# Fitting a nanobody to Fusobacterium thioredoxin

This site on Fusobacterium thioredoxin posed a problem of mixed chemistry. An exposed tryptophan, a methionine and prolines offered nonpolar surface, while a neighboring loop presented a glutamate, a threonine and backbone groups. A binder had to cover the first without burying the second away from polar partners.

Target sequence: MSGVIHLNESSFSEDLLQNHEKVLINFWAEWCGPCKFVNHILEELAQEENLIICLINVDKNPKLMQKFQIETIPNVLLYSHGKLIEQVKKLDKLIMKEEIRKKILA

Starting nanobody (VHH) sequence: QVQLVESGGGSVQAGGSLRLSCVASGDIFRISQIGWFRQAPGKEREGVAALYLAAVKAYYADSVKGRFTVSLDNAKNTVYLQMNSLKPEDTALYYCAASLSPDFVSRRPEDYDYWGQGTQVTVSA

Co-folded model of the target and the binder:
Amino acid sequence: MSGVIHLNESSFSEDLLQNHEKVLINFWAEWCGPCKFVNHILEELAQEENLIICLINVDKNPKLMQKFQIETIPNVLLYSHGKLIEQVKKLDKLIMKEEIRKKILA
Amino acid sequence: QVQLVESGGGSVQAGGSLRLSCVASGDIFRISQIGWFRQAPGKEREGVAALYLAAVKAYYADSVKGRFTVSLDNAKNTVYLQMNSLKPEDTALYYCAASLSPDFVSRRPEDYDYWGQGTQVTVSA
């Protein structure tokens, strides 16, 4: 299964993370320019790979932001079968898509 | 180079208010965000709020949300931290800091490049 899901506090569950091989979560905000660039890249990847992308708007979901202890946005978390494998930080915009793809396929 | 100077600290009783000021000078057009941080005795420095200048948007640590407000006065190159409903646990040395990085918005101290010297806030019971 692949696709993009906009999660909120009522639709988030640990089962979502555990029931899929790879899930990327990105924490973002409408006013955050760099966040929207990352969202665009992740949406392209979801069309190309068997991957679930979860987008969590931090302004609308303060409890999820607290649960994941998010202090920086954009914040991309890679989960494999419910386990956090990697927090993807500081990617070069020119190679960001391929660097994330490598982490998905590893 | 960016220079930051905090002011407005002082002593106040619980329930009171204070407004801190952070005046920026130097290469201020390179600043992407201004953050407010605090450090209580024996504790690590923690992020209180961050102001993303491009959108003039602030986001806050949960412990201060609803009580603290960040605002910007561009004409004075000054960022304010309005602190209402102060509690003894808000007692700390408060810093403003600037980040030049355009790629994220952060409340983490390690993501900030320039720091002020701090202003003391003391809240008594």
């Amino acid at each position: 299964m692949s696709g993009v899901i906009h999660l909120n506090e009522s639709s988030f569950s640990e089962d979502l993370l555990q029931n899929h091989e790879k899930v990327l979560i990105n924490f973002w905000a409408e006013w955050c320019g760099p966040c929207k660039f990352v969202n665009h890249i992740l949406e392209e990847l979801a069309q190309e790979e068997n991957l679930i992308i979860c987008l969590i708007n931090v302004d609308k979901n303060p409890k999820l932001m607290q649960k994941f202890q998010i202090e920086t946005i954009p914040n991309v978390l890679l989960y494999s079968h419910g386990k956090l494998i990697e927090q993807v930080k500081k990617l070069d915009k020119l190679i960001m898509k391929e660097e994330i793809r490598k982490k998905i396929l590893a | 180079q960016v220079q930051l100077v905090e002011s407005g600290g002082g002593s106040v009783q619980a329930g009171g208010s204070l407004r801190l000021s952070c005046v920026a000078s130097g290469d201020i057009f390179r600043i992407s965000q201004i953050g407010w941080f605090r450090q209580a005795p024996g504790k690590e420095r923690e992020g209180v709020a961050a102001l993303y200048l491009a959108a003039v948007k602030a986001y806050y640590a949960d412990s201060v949300k609803g009580r603290f407000t960040v605002s910007l006065d561009n004409a004075k190159n000054t960022v304010y931290l309005q602190m209402n409903s102060l509690k003894p646990e808000d007692t700390a040395l408060y810093y403003c800091a600037a980040s030049l990085s355009p790629d994220f918005v952060s409340r983490r101290p390690e993501d900030y490049d320039y720091w002020g010297q701090g202003t003391q806030v003391t809240v008594s019971a």

All structures and outcomes here were computed, and none was tested by experiment. Numbering runs sequentially along each chain rather than by an antibody scheme. Each candidate was built on the best design so far and compared with it, and only improvements were carried forward.

## 1. Y52T

Y52T, in the nanobody's CDR2 loop, produced a large predicted loss. Tyr52 had rested against the target's Trp31, and with threonine the model could not place the binder reliably. A short, branched side chain probably could not replace the ring's broad surface.

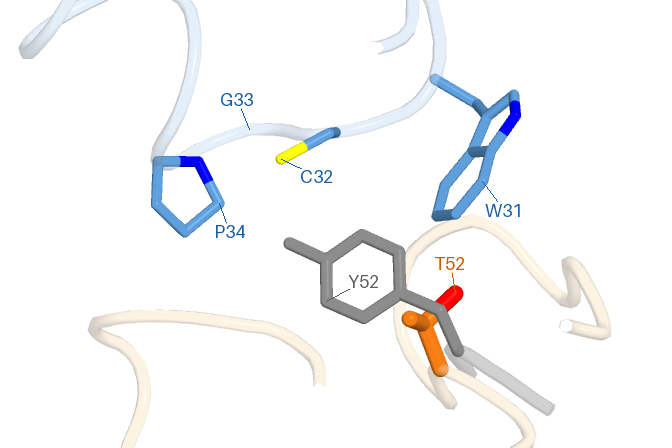
Y52T beside target Trp31, Cys32, Gly33 and Pro34, with the old side chain gray, the new one orange and target residues blue. Each close-up shows one of several predicted models, with close polar atoms joined by dashes; only those that persist from model to model count as bonds in the text.

## 2. K57F

K57F, also in CDR2, made the nanobody much less likely to bind, by the model. Lys57 had lain against target Trp31, and the mutant had no dependable docking position. Lysine's flexible carbon chain can lie along an indole, where a rigid phenyl ring may not have fitted.

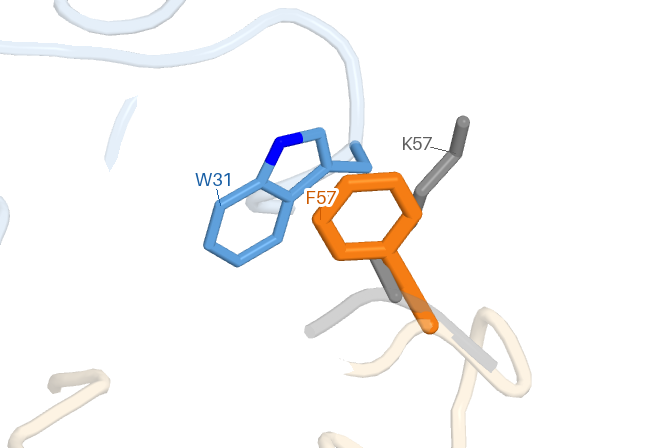
K57F beside target Trp31.

## 3. Y52S and F104L

Pairing Y52S with F104L in CDR3 had a strongly negative predicted effect. Tyr52 had contacted target Trp31, and Phe104 target Thr72, but no credible complex remained. The loss of the tyrosine ring was a plausible cause, given candidate 1, although the two mutations could not be separated here.

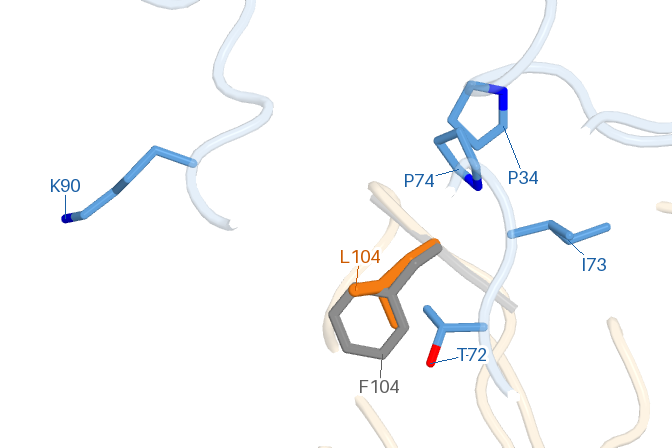
F104L among target Pro34, Thr72, Ile73, Pro74 and Lys90.

## 4. V105S and R107M

The CDR3 mutations V105S and R107M together brought a large predicted loss. Val105 had touched target Trp31 and formed a backbone-to-backbone hydrogen bond with Ile73. Arg107 had lain against target Glu71 and hydrogen-bonded to the backbones of Ile70 and Glu71. The mutant's placement was uncertain. Serine offered less nonpolar surface and methionine lacked arginine's charge and side-chain donors, so either could have been responsible.

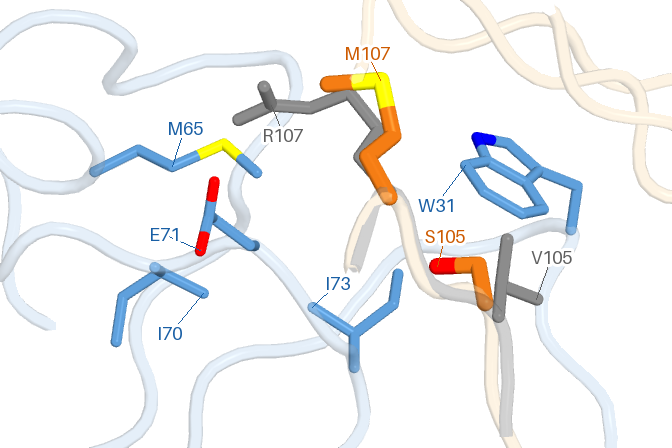
V105S and R107M laid onto the earlier design's pose, near target Trp31, Met65, Ile70, Glu71 and Ile73.

## 5. Y59K and R108Q

With Y59K in CDR2 and R108Q in CDR3, binding became far less likely, by the model. Tyr59 had contacted target Met65 and Glu71, while Arg108 had touched Glu71 and sat near the similarly charged Lys89. No trustworthy pose emerged. Any relief of that repulsion may have been outweighed by putting a charge beside methionine or removing one beside glutamate.

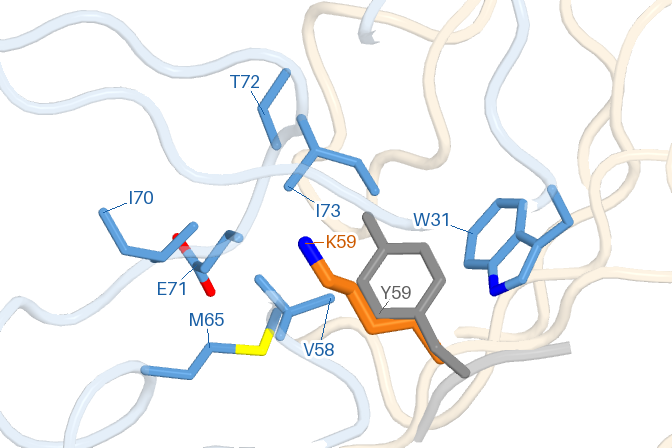
Y59K laid onto the earlier design's pose, near target Trp31, Met65, Ile70, Glu71 and Thr72.

## 6. Y59I

Y59I alone gave a predicted gain and became the best design so far. Where tyrosine had contacted target Met65 and Glu71, isoleucine contacted Met65 and Trp31. The compact hydrocarbon side chain seemed better suited to bridging these two nonpolar residues.

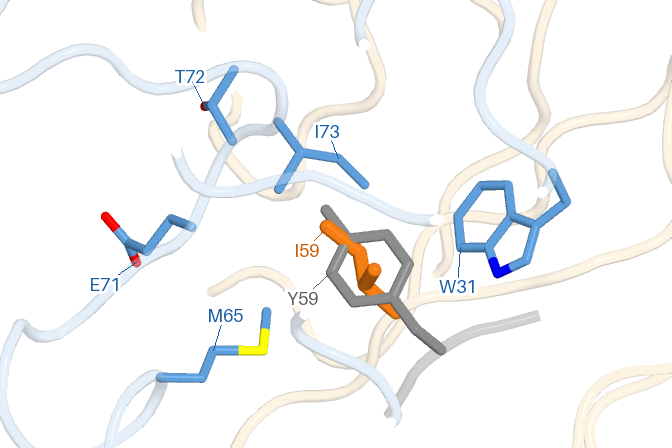
Y59I among target Trp31, Met65, Glu71, Thr72 and Ile73.

## 7. D111F

The predicted effect of D111F, in CDR3, was positive, and it was carried forward alongside Y59I. Asp111 had formed a salt bridge with target Lys90, whereas phenylalanine only grazed Thr72. Elsewhere, the binder's Arg107 gained a salt bridge with target Glu71, and its Arg108 no longer sat near target Lys89. The benefit may therefore have come indirectly, through better placement of the arginines.

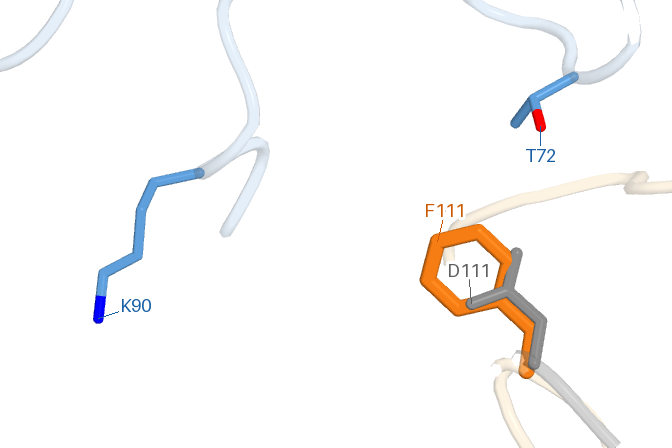
D111F near target Thr72 and Lys90.

## 8. Y52L

A large predicted loss followed Y52L. By this stage Tyr52 contacted both Trp31 and Pro34 on the target, and leucine left the model without a reliable complex. Since leucine is also hydrophobic, the result suggested that tyrosine's flat ring, reach or hydroxyl mattered.

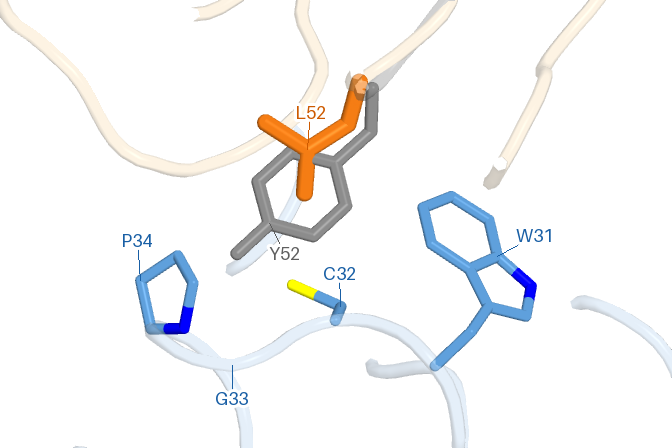
Y52L laid onto the earlier design's pose, beside target Trp31, Cys32, Gly33 and Pro34.

## 9. F29S and F104L

Combining F29S in CDR1 with F104L made the nanobody more likely to bind, by the model, and both mutations entered the best design so far. Binder position 29 had no lasting target contact before or after. Phe104 had touched target Thr72 and Leu91, and leucine kept only Thr72. These contacts did not explain the gain, and neither mutation could be credited alone. Leucine's acceptance here did point further toward Y52S as the trouble in candidate 3.

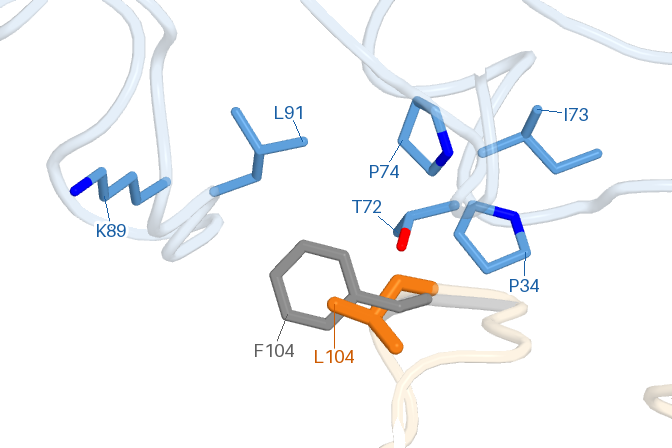
F104L among target Pro34, Thr72, Ile73, Pro74 and Leu91.

## 10. L104V

L104V left the prediction essentially unchanged, so leucine stayed. Valine lay against target Thr72 just as leucine had, suggesting that a modest nonpolar side chain was enough for this contact.

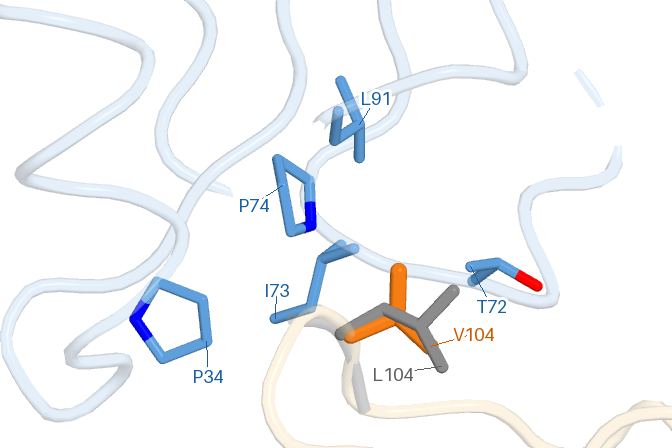
L104V among target Pro34, Thr72, Ile73, Pro74 and Leu91.

## 11. S106N and F111W

For S106N and F111W, both in CDR3, the predicted effect was strongly negative. Ser106 had nestled against target Thr72 and hydrogen-bonded to it, while Phe111 had only brushed that residue. The mutant could not be docked with confidence. Both replacements were larger, and either might have crowded the target loop.

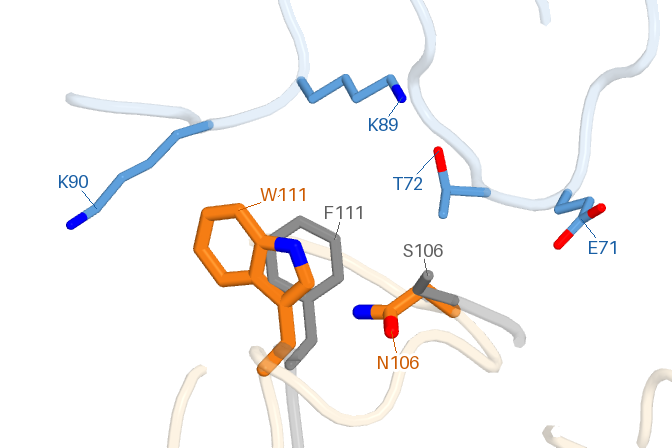
S106N and F111W near target Glu71, Thr72, Lys89 and Lys90.

## 12. I59Y

Restoring the original tyrosine with I59Y caused a large predicted loss. Position 59 kept target Met65 but again traded Trp31 for Glu71. The binder's Tyr52 also lost target Pro34, and its Ala55 lost Trp31. Together with candidate 6, this suggested that isoleucine helped the whole of CDR2 settle around the tryptophan.

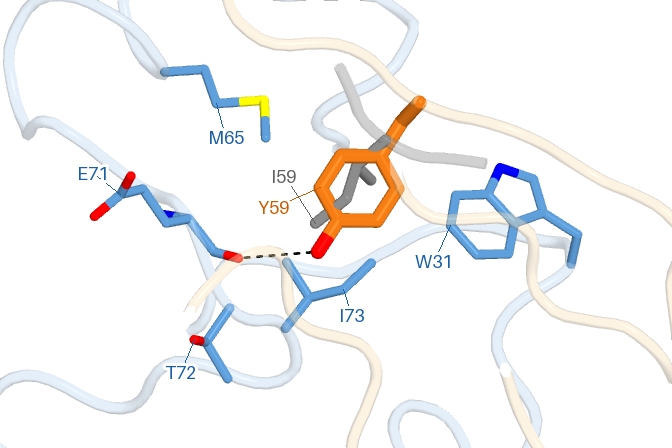
I59Y among target Trp31, Met65, Glu71, Thr72 and Ile73.

## 13. S106N

On its own, S106N left the nanobody far less likely to bind, by the model. Ser106 had hydrogen-bonded to target Thr72, and with asparagine no convincing pose was found. Asparagine can form hydrogen bonds too, so its size or geometry was the likelier obstacle. This mutation was enough to account for candidate 11, leaving the effect of F111W unknown.

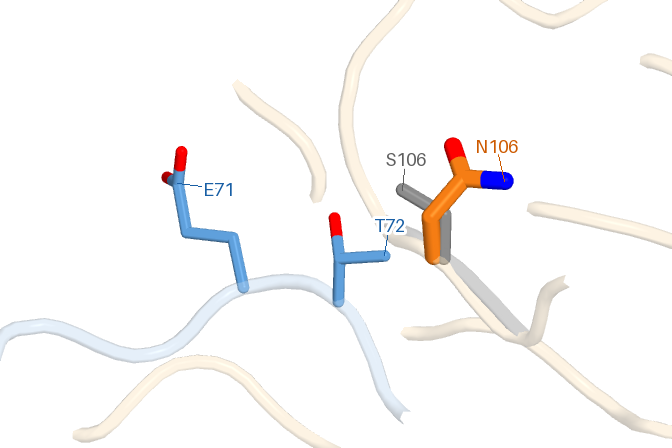
S106N beside target Glu71 and Thr72.

## 14. V105F

V105F had a negative predicted effect. Phenylalanine kept the contact with target Trp31 and the backbone hydrogen bond to Ile73, and it added packing against Ile73. The binder's Ser106 also gained a hydrogen bond to the target's Glu71 backbone. However, binder Tyr52 lost target Pro34 and binder Ile59 lost Trp31. The bulkier ring apparently made its own contacts at the expense of CDR2.

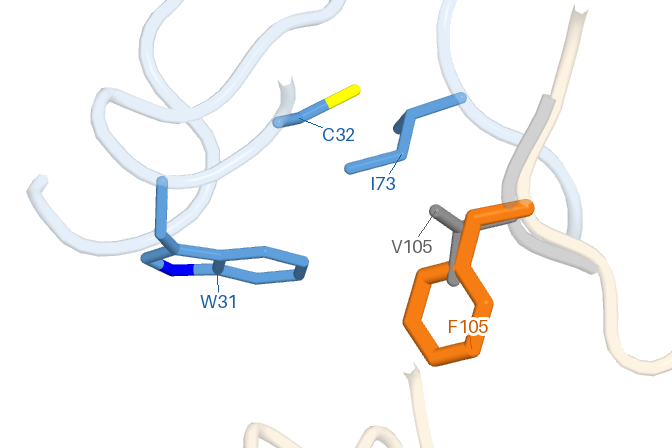
V105F beside target Trp31, Cys32 and Ile73.

## 15. K57P and P102A

K57P with the CDR3 mutation P102A led to a large predicted loss. Pro57 still touched target Trp31, and Ala102 skimmed target Pro34 as proline had. Yet binder Tyr52 came away from Pro34, and binder Ala55 from Trp31, as in candidate 12. Proline's restricted backbone may have distorted CDR2, though P102A could also have contributed.

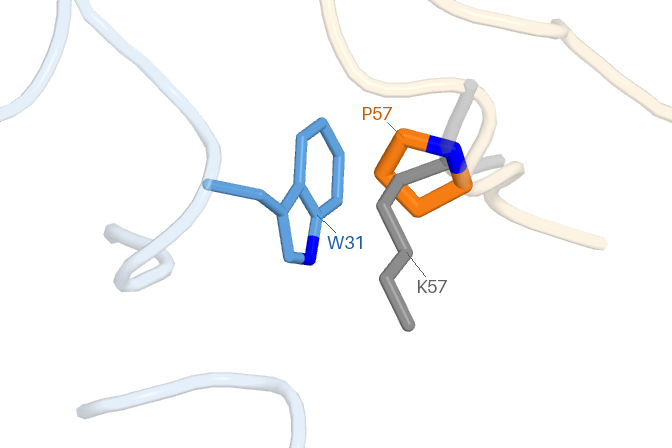
K57P beside target Trp31.

## 16. D103E

D103E, in CDR3, was predicted to be about neutral and was not kept. Both acidic side chains made only glancing contact with target Pro34, Pro74 and Leu91. Glutamate's extra methylene seemed to add nothing useful against this nonpolar surface.

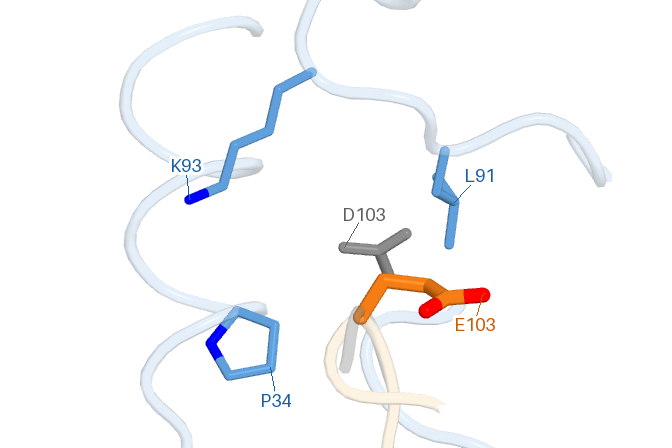
D103E near target Pro34, Leu91 and Lys93.

## 17. P102K

P102K brought no clear predicted gain or loss, and proline was retained. Lysine, like proline, scarcely reached target Pro34. Tolerance of so different a side chain suggested a peripheral position and made K57P the likelier cause of the loss in candidate 15.

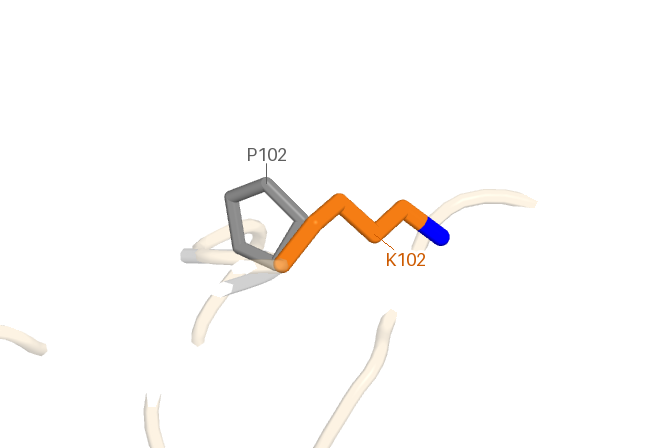
P102K, with no target residue close enough to be drawn.

## The final design

Candidate 9 was the best overall, carrying F29S, Y59I, F104L and D111F. By the model, it was far more likely to bind than the starting nanobody, and its interface was predicted with confidence.

Final sequence: QVQLVESGGGSVQAGGSLRLSCVASGDISRISQIGWFRQAPGKEREGVAALYLAAVKAIYADSVKGRFTVSLDNAKNTVYLQMNSLKPEDTALYYCAASLSPDLVSRRPEFYDYWGQGTQVTVSA

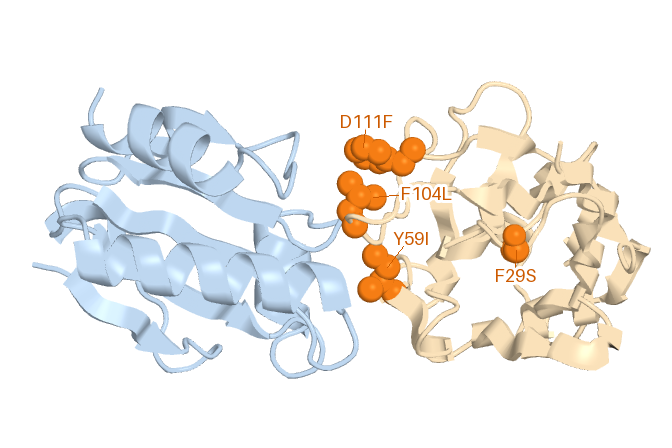
The whole final complex, with the target pale blue, the binder pale orange and side chains that differ from the start as orange spheres.

## What this target wants from a binder

The predictions favored surrounding the target's Trp31 with the binder's Tyr52, Ala55, Lys57, Ile59 and Val105. That meant tyrosine's ring at position 52, also reaching target Pro34, and a flexible chain at 57. Compact, branched hydrophobic side chains suited 59 and 105, with Ile59 also covering target Met65.

Along the target's Glu71 to Ile73 loop, they favored backbone hydrogen bonds from binder positions 105 and 107, and a small serine at 106 bonded to Thr72. Arg107 and Arg108 both formed salt bridges with target Glu71 in the final model, though neither was mutated alone. Phenylalanine was preferred to aspartate at 111, while leucine and valine served equally at 104. The lightly engaged positions 102 and 103 tolerated the single changes tried.

The predictions disfavored smaller side chains at binder position 52, aromatic rings at 57, 59 or 105, asparagine at 106 and, less certainly, proline at 57. Extra bulk near the target's Trp31 was a poor trade whenever it loosened the packing already there.